# Shaping a minibinder against a YcaO domain-containing protein

The binder covers a patch of strands and neighbouring loops on a YcaO domain-containing protein from Chromatiaceae. Leucine, valine and phenylalanine side chains share this surface with charged groups, and the patch takes in the very end of the target chain. The binder is a helical miniprotein of 89 residues. All structures and binding outcomes here are computed, not measured.

Target sequence: MTSELLLHFEESLDAETREDLIARLADQLGVSAETHQSEKPHLMFLPTDPERSPPHRVLAAVREQGYHVRIVDL

Starting binder: SDKLEAFLEVLKDIYKDPDKPIKAFEGYVKKLKKGSKDSIKAMKEFLRVLAEALGDEDILEELEDEENDSPEGLYRIFIRIMRKLLMKQ

A model of the two together, with the target as the first chain:
């Protein structure tokens, strides 16, 4: 089952930085780089998949890029 | 927890007057901390408050569909709500 995560960054992301980050993560995680994004500077949606890109691998990949990120969840 | 704190920050960012959503969120968190046996019902009640802010009848109807009464189903609805709230602003 493929779904999405909503991530909150301590850092402020402008559009260019967000696009570059998504592109790098898409290559690393094997997910689509064309995920539609909010204009909110501290938020990002990313696909997650139990086998290819489970939430802990998504978080690790983002943190390896130097970002301070948390999952937004209930 | 870290996930719940992230969400509170998002609520404050989305709403100009976040008092009602914050109070509903606090009620949900209180039920979780008590180990409420009806946590699915509590999550649905909170999601309903969020969806009402959208005025989106399709999401409200989806919340009442018993097929979605699971953690996975409610999480998918949560993400849909968040997408609509964030993409409108």
């Amino acid at each position: 089952m493929t779904s999405e995560l909503l991530l909150h960054f301590e850092e402020s992301l402008d559009a260019e930085t967000r696009e570059d980050l998504i592109a790098r993560l898409a290559d690393q995680l094997g997910v689509s780089a064309e995920t539609h994004q909010s204009e909110k500077p501290h938020l990002m949606f990313l696909p997650t998949d139990p086998e290819r890109s489970p939430p802990h691998r998504v978080l690790a990949a983002v943190r390896e890029q130097g970002y301070h990120v948390r999952i937004v969840d209930l | 927890s870290d996930k719940l704190e992230a969400f509170l920050e998002v609520l404050k960012d989305i709403y100009k007057d976040p008092d009602k959503p914050i109070k509903a969120f606090e009620g949900y968190v209180k039920k979780l901390k008590k180990g409420s046996k009806d946590s699915i019902k509590a999550m649905k009640e909170f999601l309903r408050v969020l969806a009402e802010a959208l005025g989106d009848e399709d999401i409200l109807e989806e919340l009442e569909d018993e097929e979605n009464d699971s953690p996975e189903g409610l999480y998918r609805i949560f993400i849909r709500i968040m997408r609509k709230l964030l993409m409108k602003q």

Each step mutates the baseline, the best design so far. Residues belong to the binder unless marked as the target's.

## Step 1: asparagine in place of Glu9, arginine in place of Tyr75, isoleucine in place of Met82, alanine in place of Leu85

In helix 5, Tyr75 hydrogen-bonds to the backbone of target Glu4 and rests on target Asp73, Met82 meets target Leu6, and Leu85 has no lasting contact. Glu9, in helix 1, grazes target His8. Does this variant bind more tightly than the baseline?

No, predicted binding is weaker. No reliable bound structure emerges, so contacts cannot explain the loss or single out a mutation.

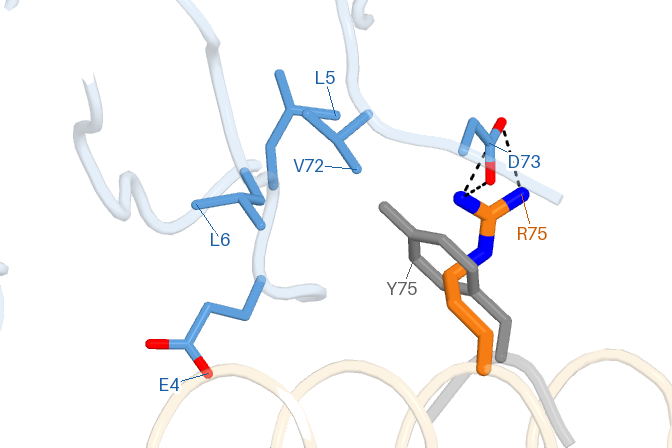
Arginine (orange) in place of Tyr75 (gray), with target residues including Glu4 and Asp73 in blue. Each close-up shows one of several predicted models, with close polar atoms joined by dashes; the description keeps to bonds found in a majority of the models.

## Step 2: serine in place of Asp2, lysine in place of Glu9, isoleucine in place of Phe78, histidine in place of Arg83

In helix 1, Asp2 lies against target Arg70 and Glu9 brushes target His8. In helix 5, Phe78 covers target Val72 and Leu74, while Arg83 forms a salt bridge with target Glu4, hydrogen-bonds to the target's His36 backbone and leans on its Phe45. What is the consequence for binding?

Predicted binding is greatly reduced, and the binder cannot be placed with confidence. Losing the Phe78 ring may remove useful hydrophobic cover, though its effect is not isolated.

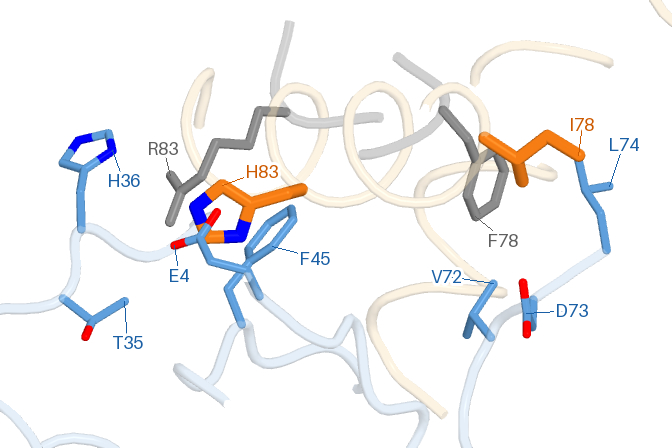
Histidine in place of Arg83 and isoleucine in place of Phe78, laid onto the earlier pose, with target Glu4, Phe45, Val72 and Leu74.

## Step 3: arginine in place of Lys3 and of Phe78

Lys3, in helix 1, only skims target Ile71 and Asp73, whereas Phe78 sits on target Val72 and Leu74. Is this variant worth pursuing?

No, it is predicted to bind worse. Its bound arrangement is uncertain, but a charged group probably suits those nonpolar target side chains poorly.

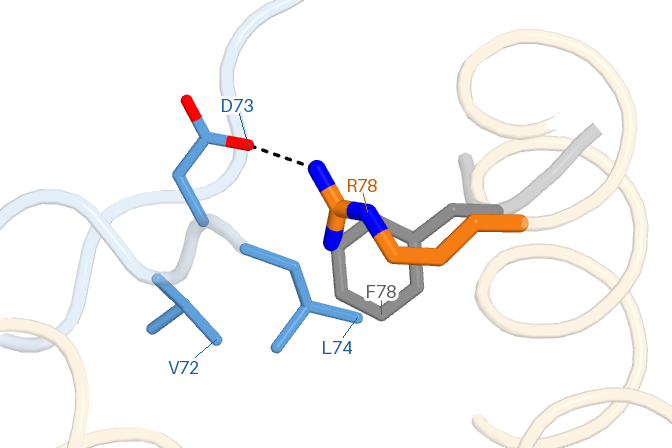
Arginine in place of Phe78, with target Val72, Asp73 and Leu74.

## Step 4: glutamate in place of Lys3, lysine in place of Glu9, arginine in place of Tyr75, alanine in place of Ile81

Lys3 and Glu9 make glancing contacts, and Ile81 in helix 5 makes no steady one. Tyr75 engages the target's Glu4 backbone and Asp73. Does the variant gain or lose affinity?

Neither; predicted affinity is about the same, and the baseline stays. Arg75 keeps the backbone hydrogen bond and adds a salt bridge to target Asp73. Glu3 settles against target Ile71 and Asp73. Lys9 approaches the like charge of target Arg70, so gains and costs may cancel.

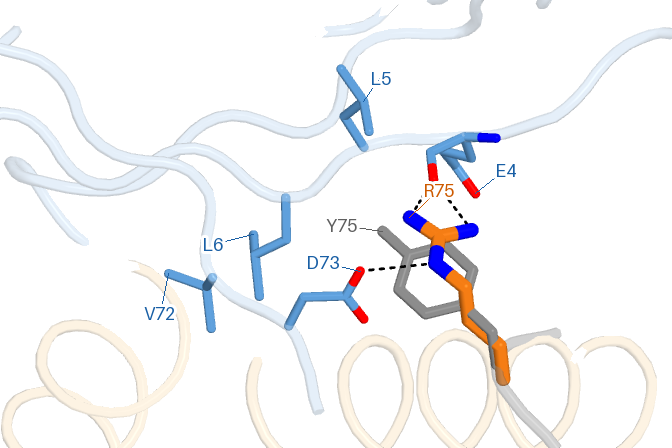
Arginine in place of Tyr75, with target Glu4, Leu6 and Asp73.

## Step 5: histidine in place of Lys3 and of Arg83

Lys3 lightly touches target Ile71 and Asp73, while Arg83 reaches target Glu4, His36 and Phe45. Is this change neutral for binding?

Yes, it is predicted to be roughly neutral, and it is not kept. His3 rests on target Arg70, and His83 hydrogen-bonds to target Glu4 while staying against target Phe45. The salt bridge at position 83 therefore looks dispensable.

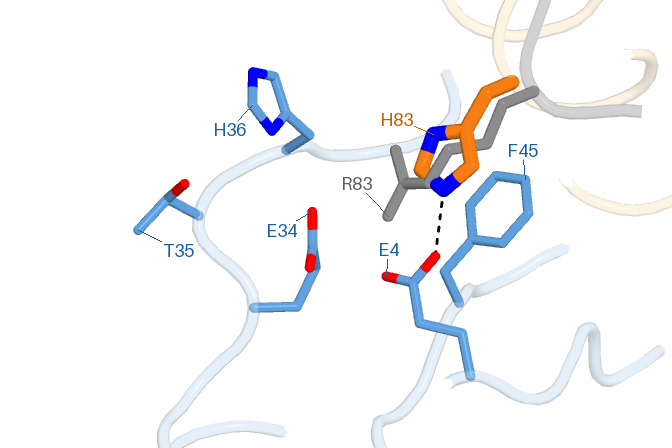
Histidine in place of Arg83, with target Glu4, His36 and Phe45.

## Step 6: tyrosine in place of Val10 and of Met87, arginine in place of Ile79, valine in place of Met82

Val10, in helix 1, contacts target Leu43 and Val72. Ile79 grazes target Glu4, Leu6 and Phe45, and Met82 meets target Leu6. Just beyond helix 5, Met87 lies along target His36 to Ser38 and Phe45. Is binding tighter than the baseline's?

No, it is computed to be weaker, with no dependable pose. Crowding by the tyrosines, charge near nonpolar groups and the shorter reach of valine are all possible causes.

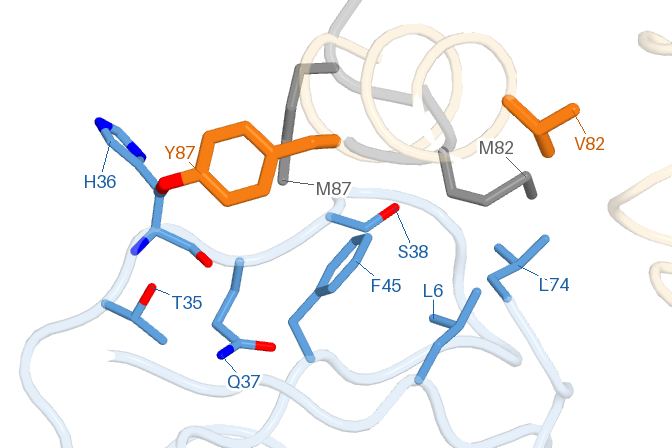
Tyrosine in place of Met87 and valine in place of Met82, with target Leu6, His36, Ser38 and Phe45.

## Step 7: leucine in place of Phe7, tyrosine in place of Ile14, lysine in place of Met43, alanine in place of Leu86

In helix 1, Phe7 covers target Val72 and Leu74, while Ile14 has no steady partner. Met43, in helix 3, touches target Leu74. Leu86, in helix 5, meets target Leu6, Leu43 and Phe45. What happens to binding?

Predicted binding is greatly enhanced, and all four mutations enter the baseline. Tyr14 reaches target Lys40 and Leu43. Leu7 retains target Val72, Lys43 retains target Leu74, and Ala86 retains target Phe45, while Ile79 now rests on target Glu4 and Phe45. Smaller side chains at 7 and 86 may let the helices seat better as the tyrosine extends the interface, but no single mutation can take the credit.

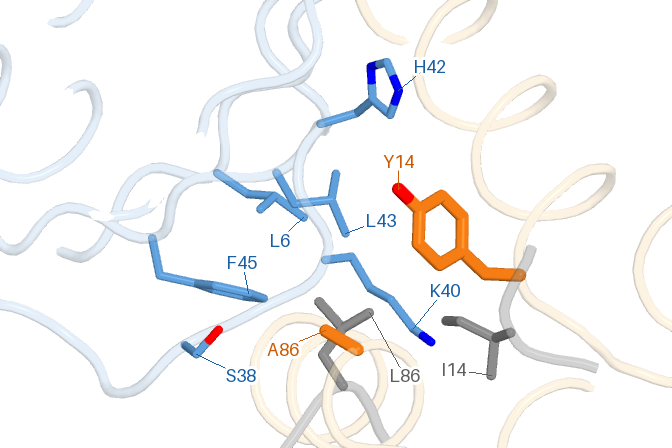
Alanine in place of Leu86 and tyrosine in place of Ile14, with target Lys40, Leu43 and Phe45.

## Step 8: methionine in place of Asp2 and of Lys3, isoleucine in place of Leu7, valine in place of Arg83

Asp2 touches target Arg70, Lys3 now forms a salt bridge with target Asp73, and Leu7 sits on target Val72. Arg83 pairs with target Glu4 and leans on target Phe45. Does this variant merit pursuing?

No, its modelled binding is worse. Met2 makes a backbone hydrogen bond to target Arg70 and Val83 meets target His36 and Phe45, but both salt bridges disappear and Ile7 scarcely reaches target Val72. A looser hold by helix 1 may be responsible.

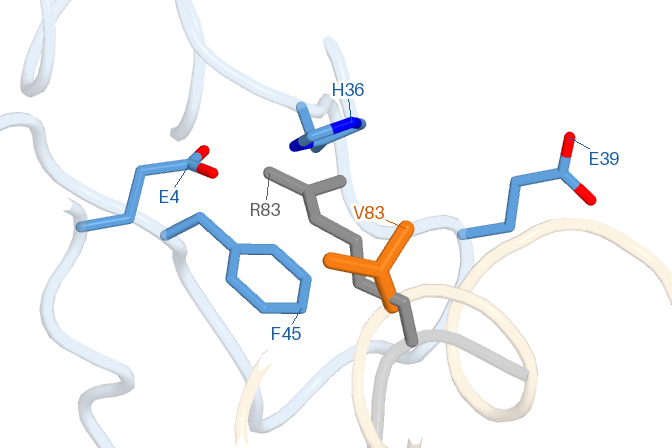
Valine in place of Arg83, with target Glu4, His36 and Phe45.

## Step 9: isoleucine in place of Ala6 and of Tyr75

Ala6, in helix 1, nestles against target Arg70 and Val72. Tyr75 hydrogen-bonds to the target's Glu4 backbone. Is affinity gained or lost?

The variant is predicted to lose affinity. Ile6 touches target His8 and Arg70, Ile75 touches target Asp73 and Leu74, and Lys3 loses its salt bridge. An isoleucine side chain cannot supply the tyrosine's hydrogen bond, and extra bulk at 6 may displace helix 1.

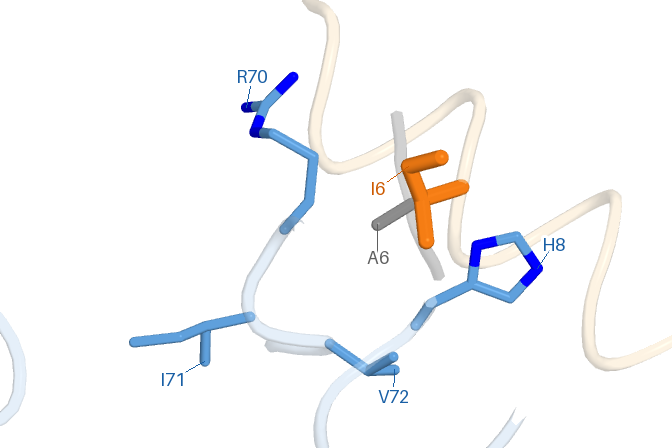
Isoleucine in place of Ala6, with target His8, Arg70 and Val72.

## Step 10: lysine in place of Asp2, tyrosine in place of Leu7

Asp2 lies beside target Arg70, and Leu7 against target Val72. Are these mutations neutral together?

No, they are predicted to be strongly detrimental. Lys2 gains a salt bridge to target Glu10 and Tyr7 a hydrogen bond to the target's Asp73 backbone, yet Lys3 lets go of target Ile71 and Asp73. The large ring, or positive charge beside target Arg70, may unseat this end of the helix.

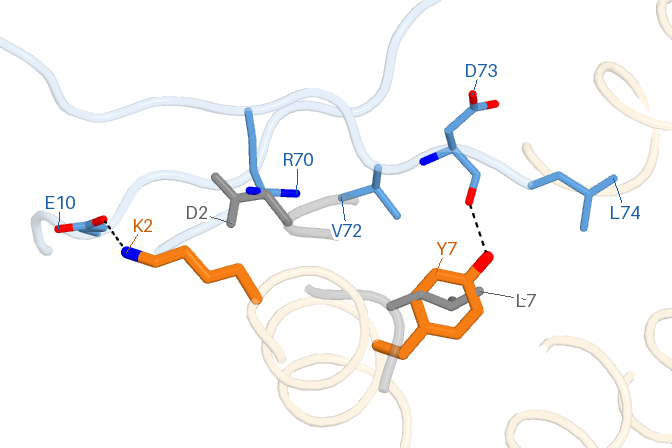
Tyrosine in place of Leu7 and lysine in place of Asp2, with target Glu10, Arg70 and Asp73 and the old binder laid onto the new pose.

## Step 11: histidine in place of Leu7, valine in place of Tyr28, tyrosine in place of Phe46, isoleucine in place of Arg83

Tyr28 in helix 2 and Phe46 in helix 3 both contact target Leu74. Leu7 meets target Val72, and Arg83 meets target Glu4 and Phe45. Does this variant hold the target more tightly?

No, predicted binding is essentially unchanged, and the baseline stands. His7 keeps target Val72 and hydrogen-bonds to the target's Asp73 backbone. Tyr46 keeps target Leu74, which Val28 loses. Ile83 rests on target His36 and Phe45, and Ala86 gains a backbone hydrogen bond with target Glu39, perhaps offsetting the losses.

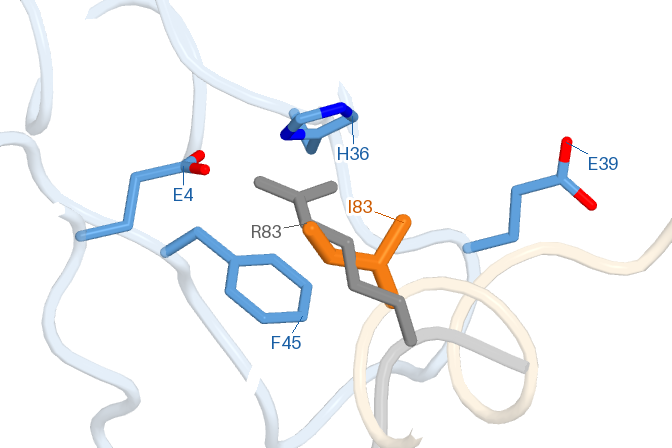
Isoleucine in place of Arg83, with target His36, Glu39 and Phe45.

## Step 12: tyrosine in place of Ile79 and of Ala86

Both helix 5 residues touch target Phe45, and Ile79 also touches target Glu4. How does binding respond?

Computed binding falls sharply. Tyr79 hydrogen-bonds to the target's Leu6 backbone, and Tyr86 spreads over target Ser38, Lys40, Leu43 and Phe45. However, Tyr75 loses its hydrogen bond and Phe78 leaves target Val72. The rings may prop helix 5 out of position despite their added contacts.

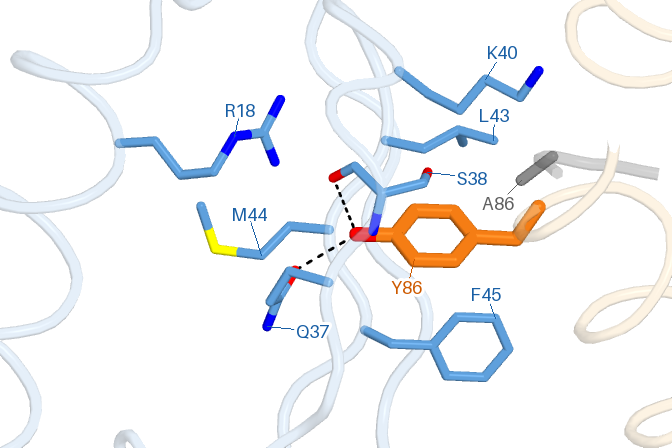
Tyrosine in place of Ala86, with target Ser38, Lys40, Leu43 and Phe45.

## Step 13: phenylalanine in place of Glu9 and of Leu85, proline in place of Tyr14, arginine in place of Met87

Tyr14 lies on target Lys40 and Leu43. Glu9 brushes target His8, Leu85 brushes target Lys40, and Met87 now lacks a steady contact. Is this combination worth taking further?

No, it is expected to bind worse. Phe9 meets target His8, Phe85 makes a backbone hydrogen bond to target Lys40, and Arg87 grazes target Glu39. Pro14 loses the tyrosine's contacts and may distort helix 1, since proline has no backbone amide hydrogen to donate.

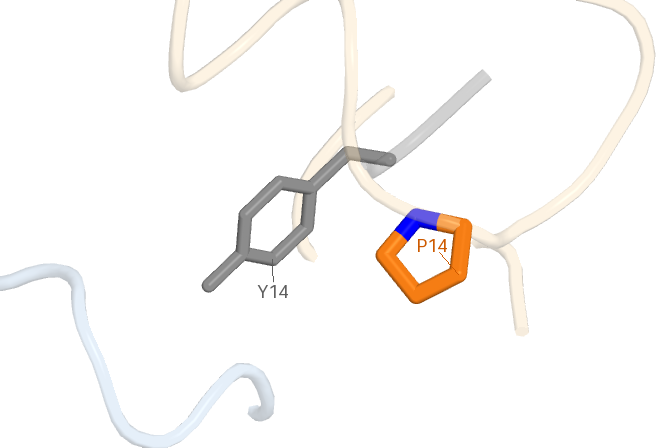
Proline in place of Tyr14, with the old binder laid onto the new pose.

## Step 14: isoleucine in place of Leu7, phenylalanine in place of Leu74

Leu7 rests on target Val72. The binder's Leu74, in helix 5, just reaches the target's own Leu74. Does affinity rise or fall?

Predicted affinity falls steeply. Ile7 shifts to target Leu74, Phe74 finds no stable target contact, and Lys3 loses its salt bridge. Isoleucine branches close to the backbone and may fit poorly at 7, consistent with step 8, though Phe74 could also disturb the binder's own packing.

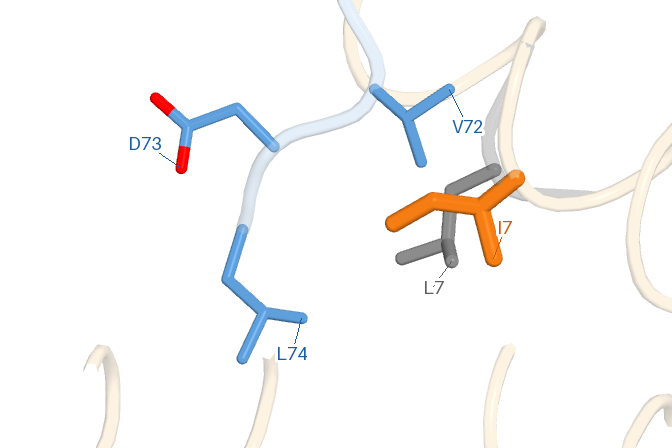
Isoleucine in place of Leu7, with target Val72, Asp73 and Leu74.

## Step 15: isoleucine in place of Leu4 and of Leu74

Leu4, in helix 1, skims target Asp73, and binder Leu74 skims target Leu74. Is the exchange neutral?

Yes, it is about neutral in the prediction and is not carried forward. Ile4 contacts target Leu74, while Lys3 loses its salt bridge. These marginal positions seem to accept similar side chains, and losing that bridge alone probably does not explain the earlier declines.

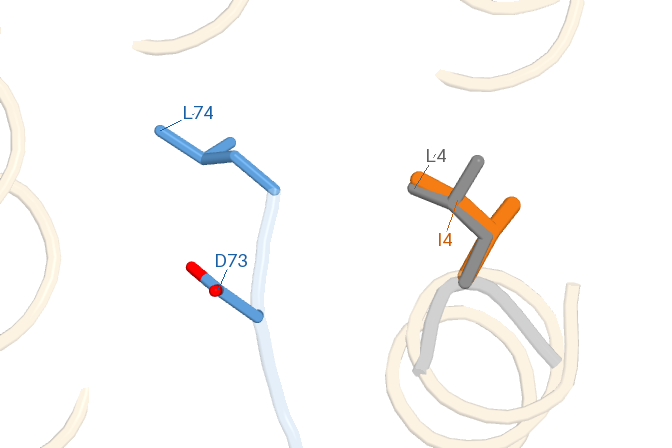
Isoleucine in place of Leu4, with target Asp73 and Leu74.

## Step 16: glutamate in place of Asp2, lysine in place of Arg83

Asp2 adjoins target Arg70, while Arg83 pairs with target Glu4 and touches target Phe45. Does this variant bind more tightly?

No, modelled binding is essentially the same, so the baseline remains. Both mutations preserve charge and those contacts, which probably explains the result. An added salt bridge from Glu2 to target Arg63 brings no evident benefit.

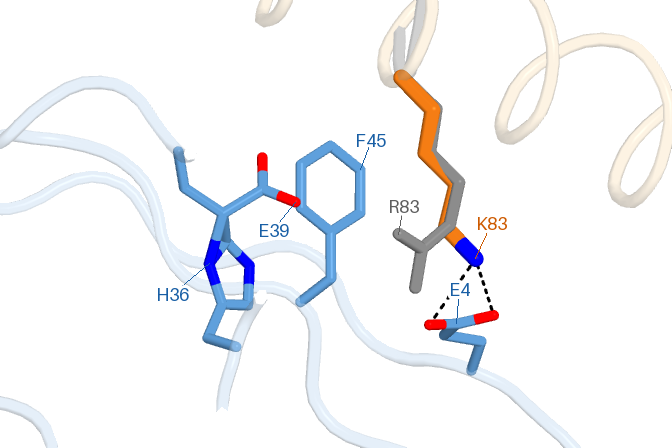
Lysine in place of Arg83, with target Glu4 and Phe45.

## Step 17: valine in place of Pro21, methionine in place of Phe25

Neither of these helix 2 residues steadily touches the target. What is the effect on binding?

Predicted binding is practically unaltered, and neither mutation is kept. Although Asp2 gains a salt bridge with target Arg70, both new side chains stay off the interface, which likely limits their influence.

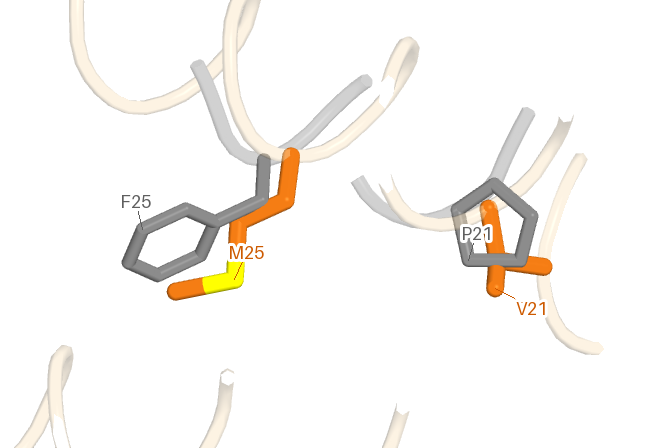
Valine in place of Pro21 and methionine in place of Phe25.

## Step 18: serine in place of Ala6, phenylalanine in place of Arg83

Ala6 sits against target Arg70 and Val72. Arg83 bridges to target Glu4 and leans on target Phe45. Is this pair worth pursuing?

Yes, it is predicted to bind better, and both mutations join the baseline. Ser6 hydrogen-bonds to target Arg70 while keeping target Val72. Phe83 lies against target His36 and Phe45, and Ala86 gains backbone hydrogen bonds with target Glu39 and Lys40. Ring packing and a small polar side chain plausibly outweigh the lost salt bridge, although their contributions cannot be separated.

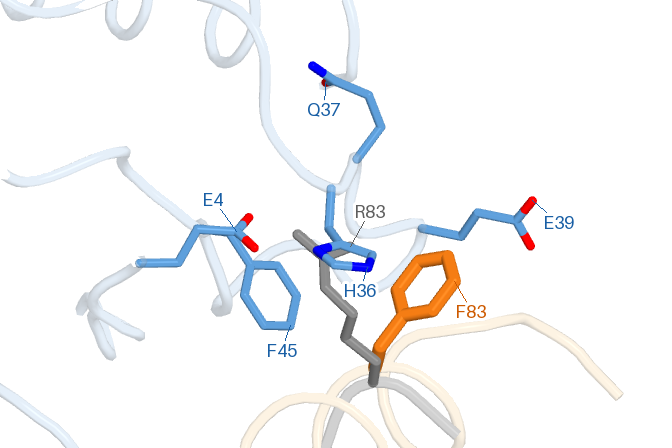
Phenylalanine in place of Arg83, with target His36, Glu39 and Phe45.

## What this target wants from a binder

The best design overall carries the mutations of steps 7 and 18. It is predicted to bind far better than the start, through a confidently modelled interface.

Final binder: SDKLESLLEVLKDYYKDPDKPIKAFEGYVKKLKKGSKDSIKAKKEFLRVLAEALGDEDILEELEDEENDSPEGLYRIFIRIMFKLAMKQ

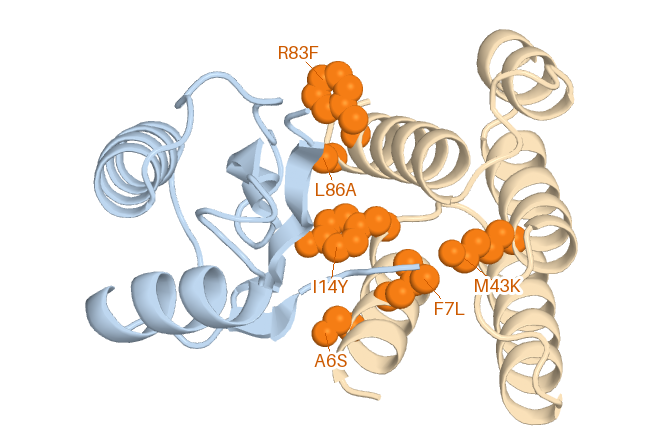
The final complex, with the target pale blue, the binder pale orange and side chains that differ from the start as orange spheres.

Because mutations come in groups, preferences at single positions are inferences. Along helix 1, the predictions favor a small side chain at 6 beside target Arg70, leucine at 7 on target Val72, and tyrosine at 14 across target Lys40 and Leu43. Acidic residues at 2, 5 and 9 complement target Arg70. Target Leu74 sits among the largely nonpolar Tyr28, Phe46, Leu47 and Phe78, together with Lys43.

Along helix 5, they favor a hydrogen-bond donor at 75 for the target's Glu4 backbone and an aromatic ring at 78. Nonpolar Ile79, Met82 and Phe83 cover target Phe45, with a small alanine at 86 where the two backbones meet.

The predictions weigh against variants with charge at 78, isoleucine or tyrosine at 7, proline at 14, or bulky rings at 79 and 86. They favor side chains that let both helices sit well together over those that simply add contacts.